# Nanobody swaps against ribosomal protein uS17

The target is small ribosomal subunit protein uS17 from the PVC group.

Target sequence: MSEKPRKPLTKYRGVVSRESGDQTIRVVLDYLTRHPKYGKILKRSTVAHVHDADKQAKVGDVVEICKCRPLSKTKNWRLIRVIESK

Starting nanobody, numbered sequentially along the chain: QVQLVESGGGLVQPGGSLRLSCAASGFTVYDYHMYWVRQAPGKGPEWLSHMAKYTDTTKYTDSVKGRFTISRDNAKNTLYLQMNSLKPDDTAVYYCVALDDSDNPRLYWGQGTQVTVSS

Modelled complex:
């Protein structure tokens, strides 16, 4: 008998706009949705306050984040990884 | 006001090359983190390349590393993406993106340019 797999976390990609001294980064999350007929870009924008325990991310980095249990009233995201390309 | 206008897209055969341009106005490309992002039908956006502000530091995602080159011409206030060895999987709308990392941060997006790689 096996345990049921956990549901996968929903992962989001965004850009780090600011580093904070309390292990927090601000991440701008923009989505592009193209109108199905034309052509106009529909944007959805959110700024997330993301916990970066190991201070991995720097301003300008593209990162992957997910929602988590609230660490504070305004911090309910965690950093999964910095999307690195050399 | 801030504006980004992409150009250079089109139809190209596999193995071909294209150079995309992103003409910027309302800000200096040197002062902003700049990115190329593509979105294929039915897929989420893929962040391909990053040109750091104030430096010549560049980064690429694995899927385009070695084939695509981001560059910046400060005199023309223009960002480029040189795309070589194109594959059908590269078919997408390509966007130029700028990060405003001020106190009220946001991303500025161009309108996109279509790239189609097909036999």
């Amino acid at each position: 008998m096996s345990e049921k797999p956990r549901k996968p976390l929903t992962k989001y990609r965004g850009v780090v706009s600011r580093e904070s001294g309390d292990q927090t980064i601000r991440v701008v999350l923009d989505y592009l949705t193209r109108h199905p007929k034309y052509g106009k870009i529909l944007k959805r924008s959110t700024v997330a306050h993301v916990h970066d325990a190991d201070k991995q991310a720097k301003v300008g980095d593209v990162v992957e984040i997910c929602k988590c249990r609230p660490l504070s009233k305004t911090k309910n995201w965690r950093l999964i990884r910095v999307i690195e390309s050399k | 006001q801030v504006q980004l206008v992409e150009s250079g897209g089109g139809l190209v055969q596999p193995g071909g090359s294209l150079r995309l341009s992103c003409a910027a106005s309302g800000f200096t490309v040197y002062d902003y983190h700049m990115y190329w992002v593509r979105q294929a039908p039915g897929k989420g956006p893929e962040w391909l390349s990053h040109m750091a502000k104030y430096t010549d530091t560049t980064k690429y995602t694995d899927s385009v590393k070695g084939r695509f080159t981001i560059s910046r011409d400060n005199a023309k206030n223009t960002l480029y993406l040189q795309m070589n060895s194109l594959k059908p999987d590269d078919t997408a709308v390509y966007y130029c993106v700028a990060l405003d990392d001020s106190d009220n941060p946001r991303l500025y997006w161009g309108q996109g340019t279509q790239v189609t790689v097909s036999s």

Every structure and binding effect here is a computed prediction, and nothing has been measured.

## S102D/D103L

In the binder's CDR3, S102 makes a backbone hydrogen bond to target R18, and D103 forms a salt bridge with the same arginine. Would S102D/D103L be a step backward? Yes, predicted binding worsens, and no reliable pose emerges. Losing the charge at 103 may matter, though the swaps are not tested separately.

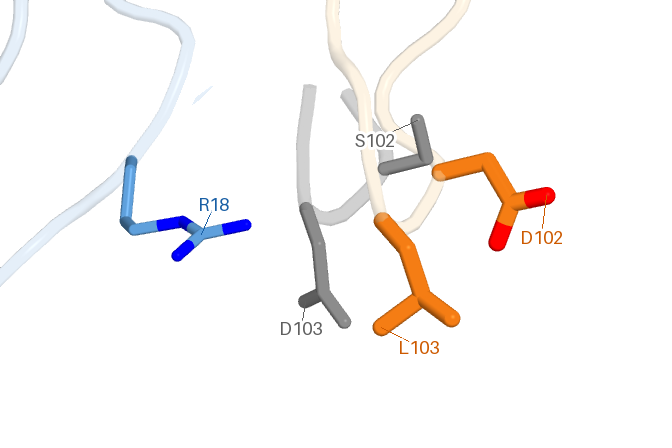
S102D/D103L near target R18, with old side chains in gray, new ones in orange and target residues in blue. Only one of the repeated predictions is pictured each time, with dashes for its possible hydrogen bonds; the discussion ignores those that don't recur across predictions.

## R106F/L107S

Further along CDR3, R106 has no consistent partner, while L107 rests against target V15, V28 and D30. Would R106F/L107S be preferred over the incumbent? No, the incumbent is predicted to bind far better, and the variant cannot be placed confidently. Small, polar serine probably covers the valines poorly, but R106F may contribute too.

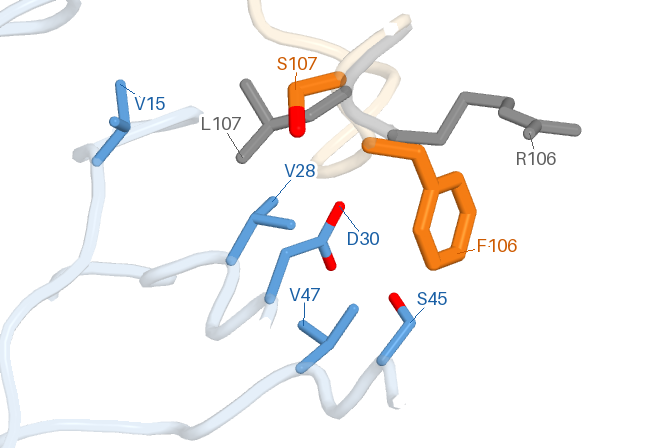
R106F/L107S laid onto the earlier pose, near target V15, V28 and D30.

## K59Y

The binder's K59, in CDR2, forms a salt bridge with target D61. Does K59Y leave binding intact? No, it severely impairs predicted binding, leaving the pose uncertain. Tyrosine is bulky and neutral, so it presumably cannot replace a flexible, positive side chain beside an aspartate.

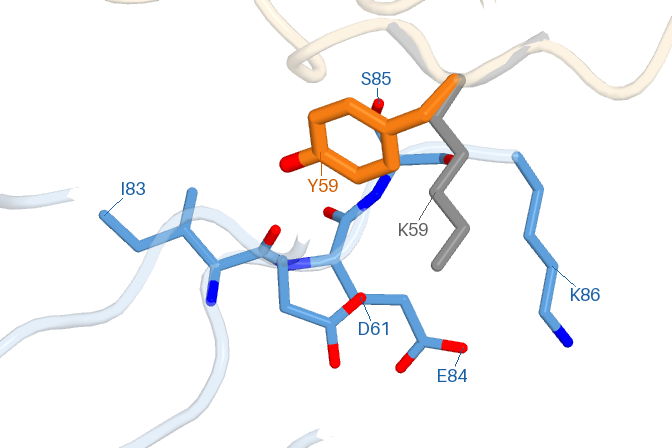
K59Y laid onto the earlier pose, near target D61, E84 and S85.

## L107F

Binder L107 lies against target V15, V28 and D30. Does L107F disrupt the association? Yes, predicted association is badly disrupted, with no dependable pose. Phenylalanine is also hydrophobic, so the likely problem is fitting a larger, flat ring into leucine's place.

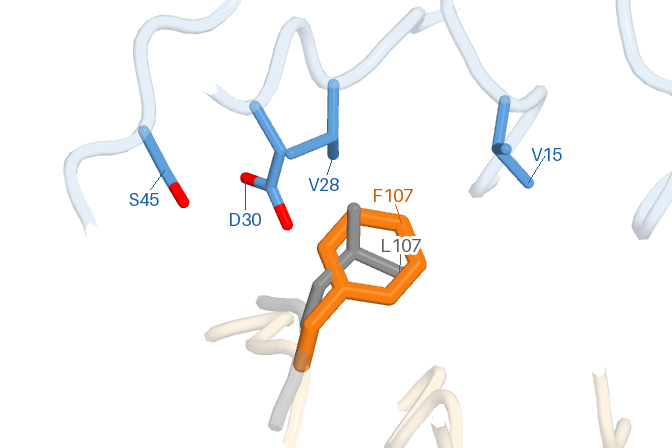
L107F beside target V15, V28, D30 and S45.

## H33E

In CDR1, the binder's H33 sits against target G60. With H33E, does the binder become less sticky? Yes, it is predicted to be far less sticky, and its placement is unclear. Glycine offers no side chain to pair with, so a negative charge here may go uncompensated.

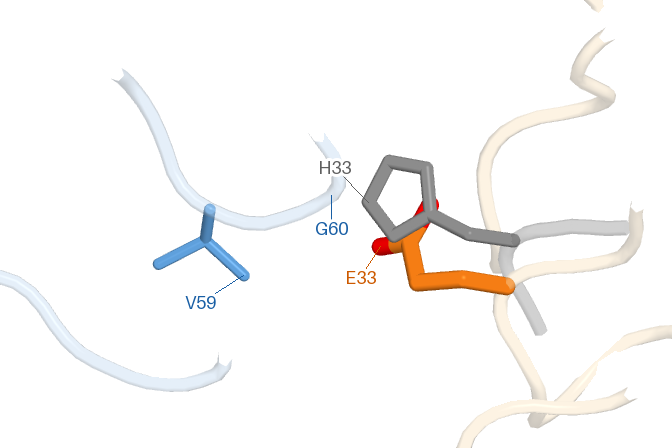
H33E beside target V59 and G60.

## K59N

Binder K59 pairs with target D61 in the incumbent. Does K59N compromise recognition? Yes, predicted recognition suffers. N59 touches target E84, but the salt bridge is gone, as are the hydrogen bonds from binder Y60 and K65 to target S85 and K86. Together with the tyrosine result, this suggests that lysine's charge and reach help secure this edge of the interface.

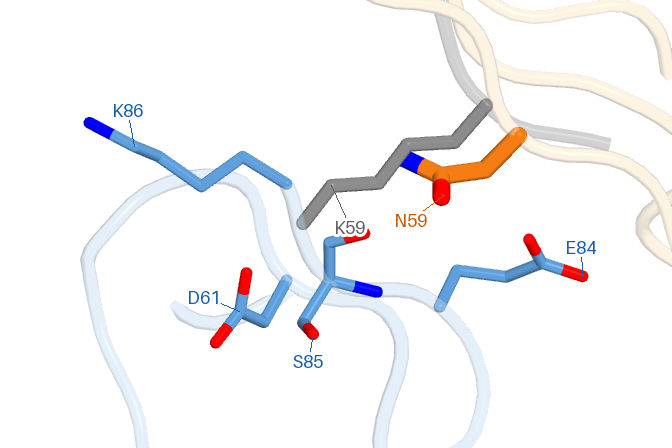
K59N near target D61, E84, S85 and K86.

## L107I

L107I trades the binder's leucine against target V15, V28 and D30 for its isomer. Would that be a step backward? Yes, predicted binding worsens sharply, and no trustworthy pose is found. Isoleucine has the same size but branches closer to the backbone, so this site appears sensitive to shape.

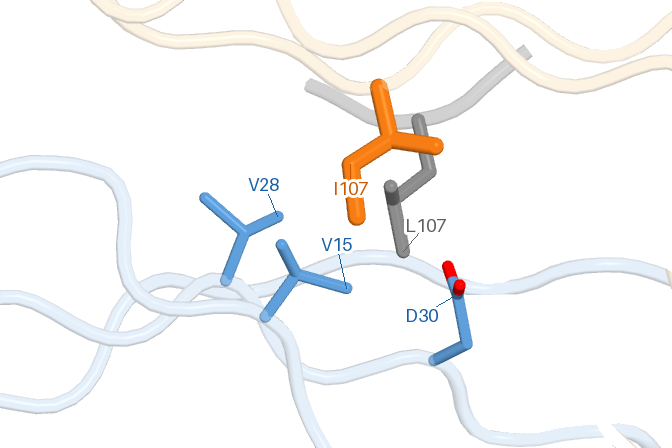
L107I beside target V15, V28 and D30.

## H33N/N104P

Binder H33 contacts target G60, while N104 in CDR3 has no lasting target contact. Would H33N/N104P be preferred over the incumbent? Yes, it is predicted to bind better, and it becomes the new incumbent.

N33 only grazes G60, and P104 has no regular partner either. Nearby, binder D103 gains a salt bridge with target R26 and binder P105 reaches target V47, while binder K65 stops packing against target K86. Proline may stiffen CDR3 into a useful shape, although neither swap can be credited alone.

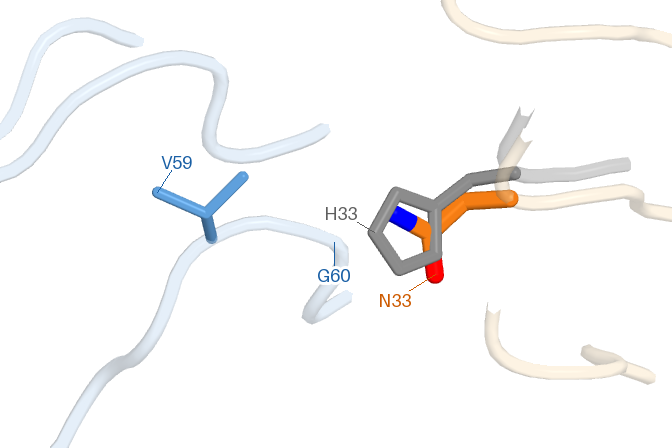
H33N beside target V59 and G60.

## Y35L/D103E

The binder's Y35, in CDR1, lies against target V15 and V62 and hydrogen-bonds to the backbone of G60. Binder D103 now pairs with target R18 and R26. Does Y35L/D103E leave binding intact? No, predicted binding is heavily impaired, and the pose is unresolved. Leucine lacks tyrosine's hydroxyl, while glutamate moves the charge outward. Either could be responsible.

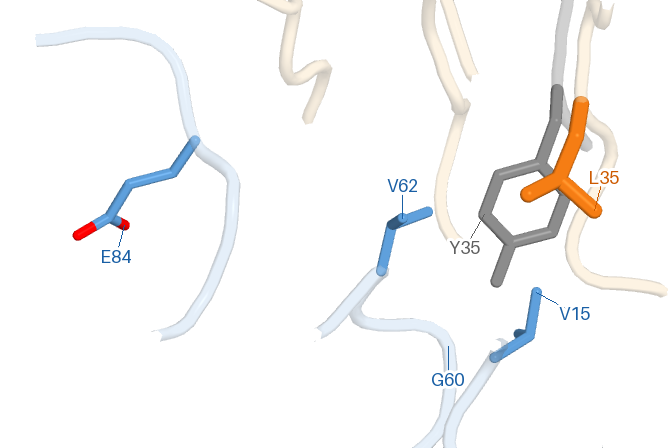
Y35L near target V15, G60, V62 and E84.

## P105L

Binder P105 nestles against target S17, V28 and V47. Does P105L disrupt the association? Yes, the predicted disruption is large, with no convincing pose. Proline probably supplies both a compact nonpolar surface and a constrained turn in CDR3, a combination leucine cannot offer.

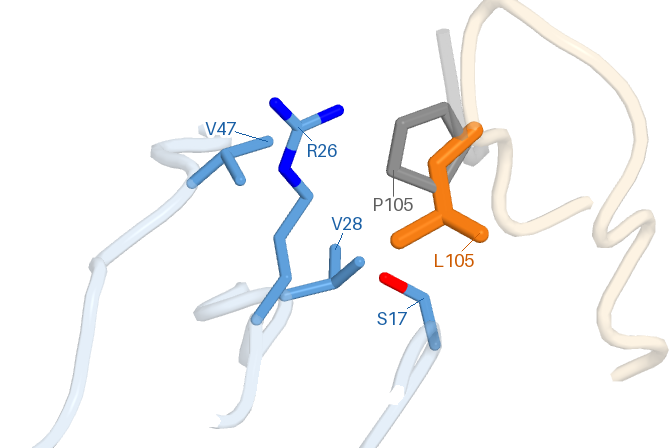
P105L laid onto the earlier pose, near target S17, R26, V28 and V47.

## H50R

In CDR2, binder H50 touches target G60 and hydrogen-bonds to E84. With H50R, does the binder become less sticky? Yes, it is predicted to be less sticky.

R50 forms a salt bridge with target D61 and a hydrogen bond to the G60 backbone, but gives up the E84 bond. Binder K65 loses its bond to target S85, and binder D101 leaves target V59, while binder Y60 and K65 gain other contacts with the target's tail. This mixed exchange does not clearly explain the decline.

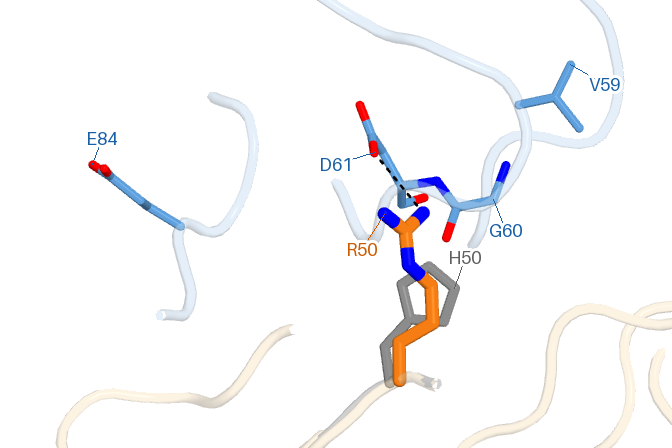
H50R near target V59, G60, D61 and E84.

## Y35L/L99I

Binder Y35 spans target V15, G60 and V62, while L99 in CDR3 meets target V15 and S17. Does Y35L/L99I compromise recognition? Yes, predicted recognition is greatly compromised, and no pose is reliable. Both designs containing Y35L fare badly, which casts suspicion on it, but each carries a second swap.

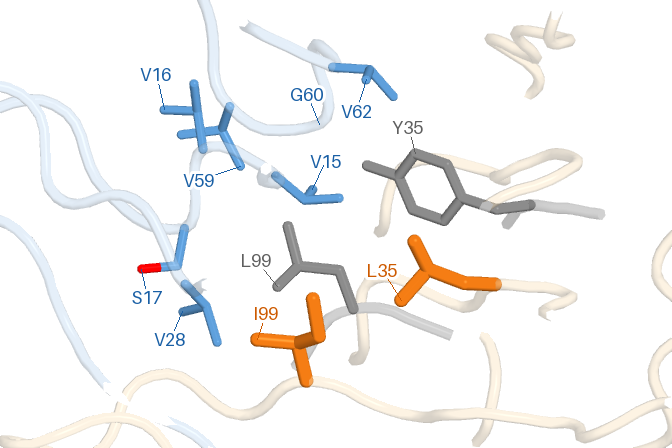
Y35L/L99I near target V15, S17, G60 and V62.

## L107F with N33 and P104 in place

Binder L107 still contacts target V15, V28 and D30 in the current incumbent. Would L107F be a step backward in this setting? Yes, predicted binding falls steeply, again without a credible pose. The swaps carried forward apparently make the site no more welcoming to a ring.

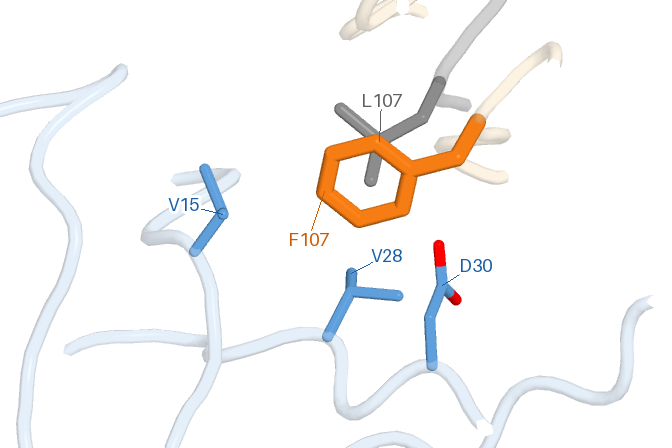
L107F beside target V15, V28 and D30.

## N33F

The binder's N33 makes only glancing contact with target G60. Would N33F be preferred over the incumbent? Yes, it is predicted to bind better and takes over as the incumbent.

F33 lies against both target V59 and G60. Binder S49 and H50 gain backbone hydrogen bonds to target E84, while H50 lets go of G60 and binder D101 of V59. A neutral ring plausibly covers this valine and glycine surface better than asparagine does.

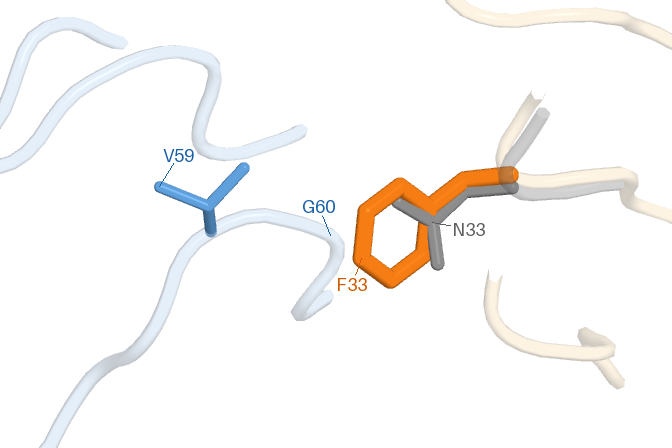
N33F beside target V59 and G60.

## L99M/L107I

Binder L99 and L107 both touch target V15, with L99 also meeting S17, and L107 meeting V28 and D30. Does L99M/L107I leave binding intact? No, predicted binding is much weaker, and the pose is in doubt. L107I was already damaging alone, so it could account for this result, leaving methionine's effect unknown.

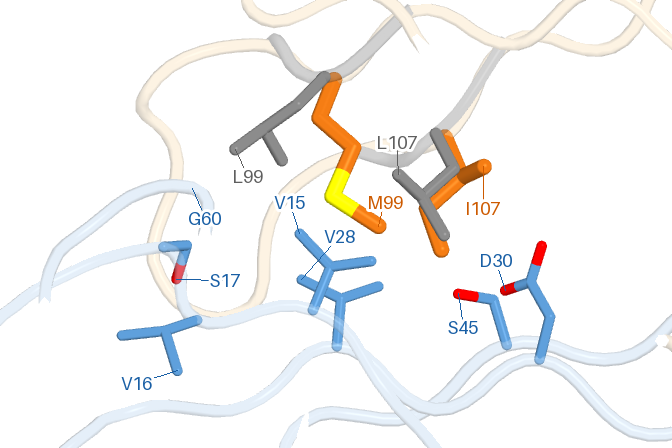
L99M/L107I laid onto the earlier pose, near target V15, S17, V28 and D30.

## F33A/T58M

Binder F33 covers target V59 and G60, while T58 in CDR2 just brushes target K86. Does F33A/T58M disrupt the association? No, predicted association is about the same, and the incumbent stays.

A33 has no stable contact, and M58 still only skims K86. However, binder H50 gains a hydrogen bond to the target's G60 backbone, and binder K59 now leans on K86. These may offset the missing ring, which appears dispensable in this combination.

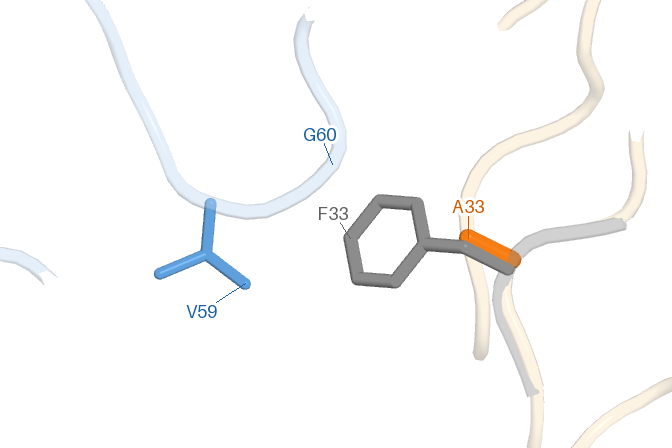
F33A beside target V59 and G60.

## H50E/K59W

Binder H50 hydrogen-bonds to target E84, while binder K59 pairs with target D61 and touches E84 and S85. With H50E/K59W, does the binder become less sticky? Yes, far less so in the prediction.

The modelled pose changes: E50 forms a salt bridge with target R18 and a hydrogen bond to target H49, and W59 rests on R18. Adding a negative charge while removing a positive one probably makes CDR2 a poor match for its former acidic partners.

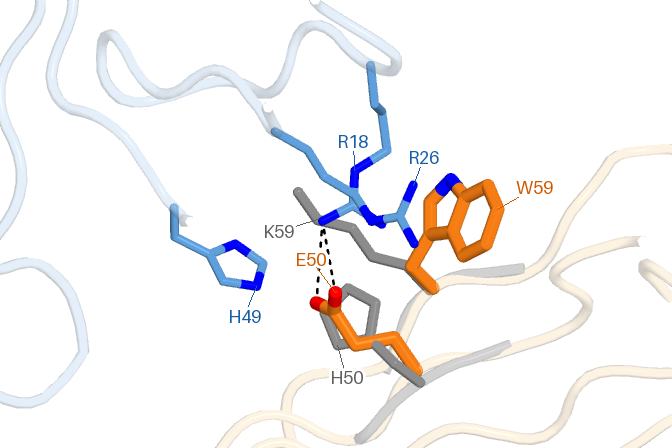
H50E/K59W near target R18, R26 and H49, with the old binder laid onto the new pose.

## F33S/L107M

Binder F33 sits on target V59 and G60, and binder L107 on target V15, V28 and D30. Does F33S/L107M compromise recognition? Yes, predicted recognition drops substantially.

S33 scarcely reaches G60. M107 keeps V15 and D30 and adds a backbone hydrogen bond to target K43, but misses V28. Binder L99 and P105 also lose target S17 and V47 respectively, despite new CDR3 contacts with target R18, R26 and V59. Since a small residue at 33 was tolerated alongside T58M, methionine is the likelier cause, though it is not isolated.

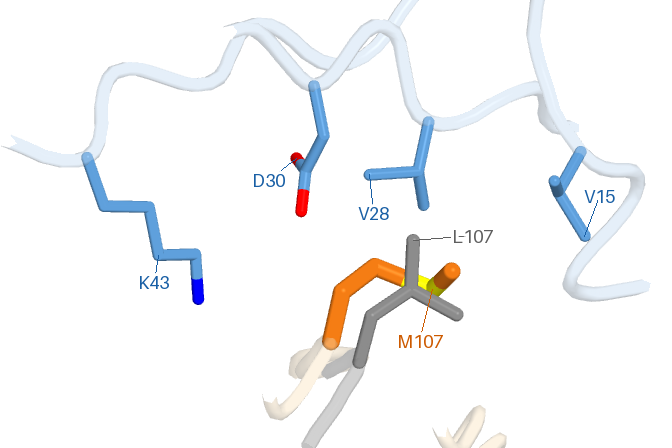
L107M near target V15, V28, D30 and K43.

## The final design

The best design carries H33F/N104P relative to the start. It is predicted to bind far better than the starting nanobody, with moderate confidence in the modelled interface.

Final sequence: QVQLVESGGGLVQPGGSLRLSCAASGFTVYDYFMYWVRQAPGKGPEWLSHMAKYTDTTKYTDSVKGRFTISRDNAKNTLYLQMNSLKPDDTAVYYCVALDDSDPPRLYWGQGTQVTVSS

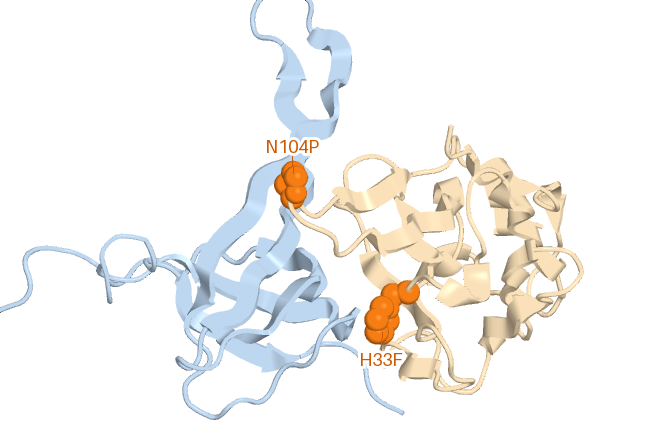
The final complex, with the target in pale blue, the binder in pale orange and the side chains that differ from the start as orange spheres.

## What this target wants

The predictions favor closely fitted nonpolar side chains over the target's V15, V28, V47 and V62. The binder supplies these through Y35, W47, L99, P105 and L107, with W109 alongside hydrogen-bonding to target D30. The evidence is clearest for leucine at 107 and proline at 105. Y35 and L99 were changed only in pairs, and the tryptophans never were.

Around that core, the predictions favor binder K59 facing target D61 and binder H50 meeting target E84, with binder Y60 and K65 holding the target's tail. Binder D103 complements target R26, and proline at 104 looks worth keeping, though neither position was tested alone. At binder position 33, phenylalanine beats asparagine against target V59 and G60, without being essential.

The swaps to avoid, on these predictions, are an acid at 33, arginine at 50, neutral replacements at 59, and any reshaping of 105 or 107, even one as subtle as leucine to isoleucine.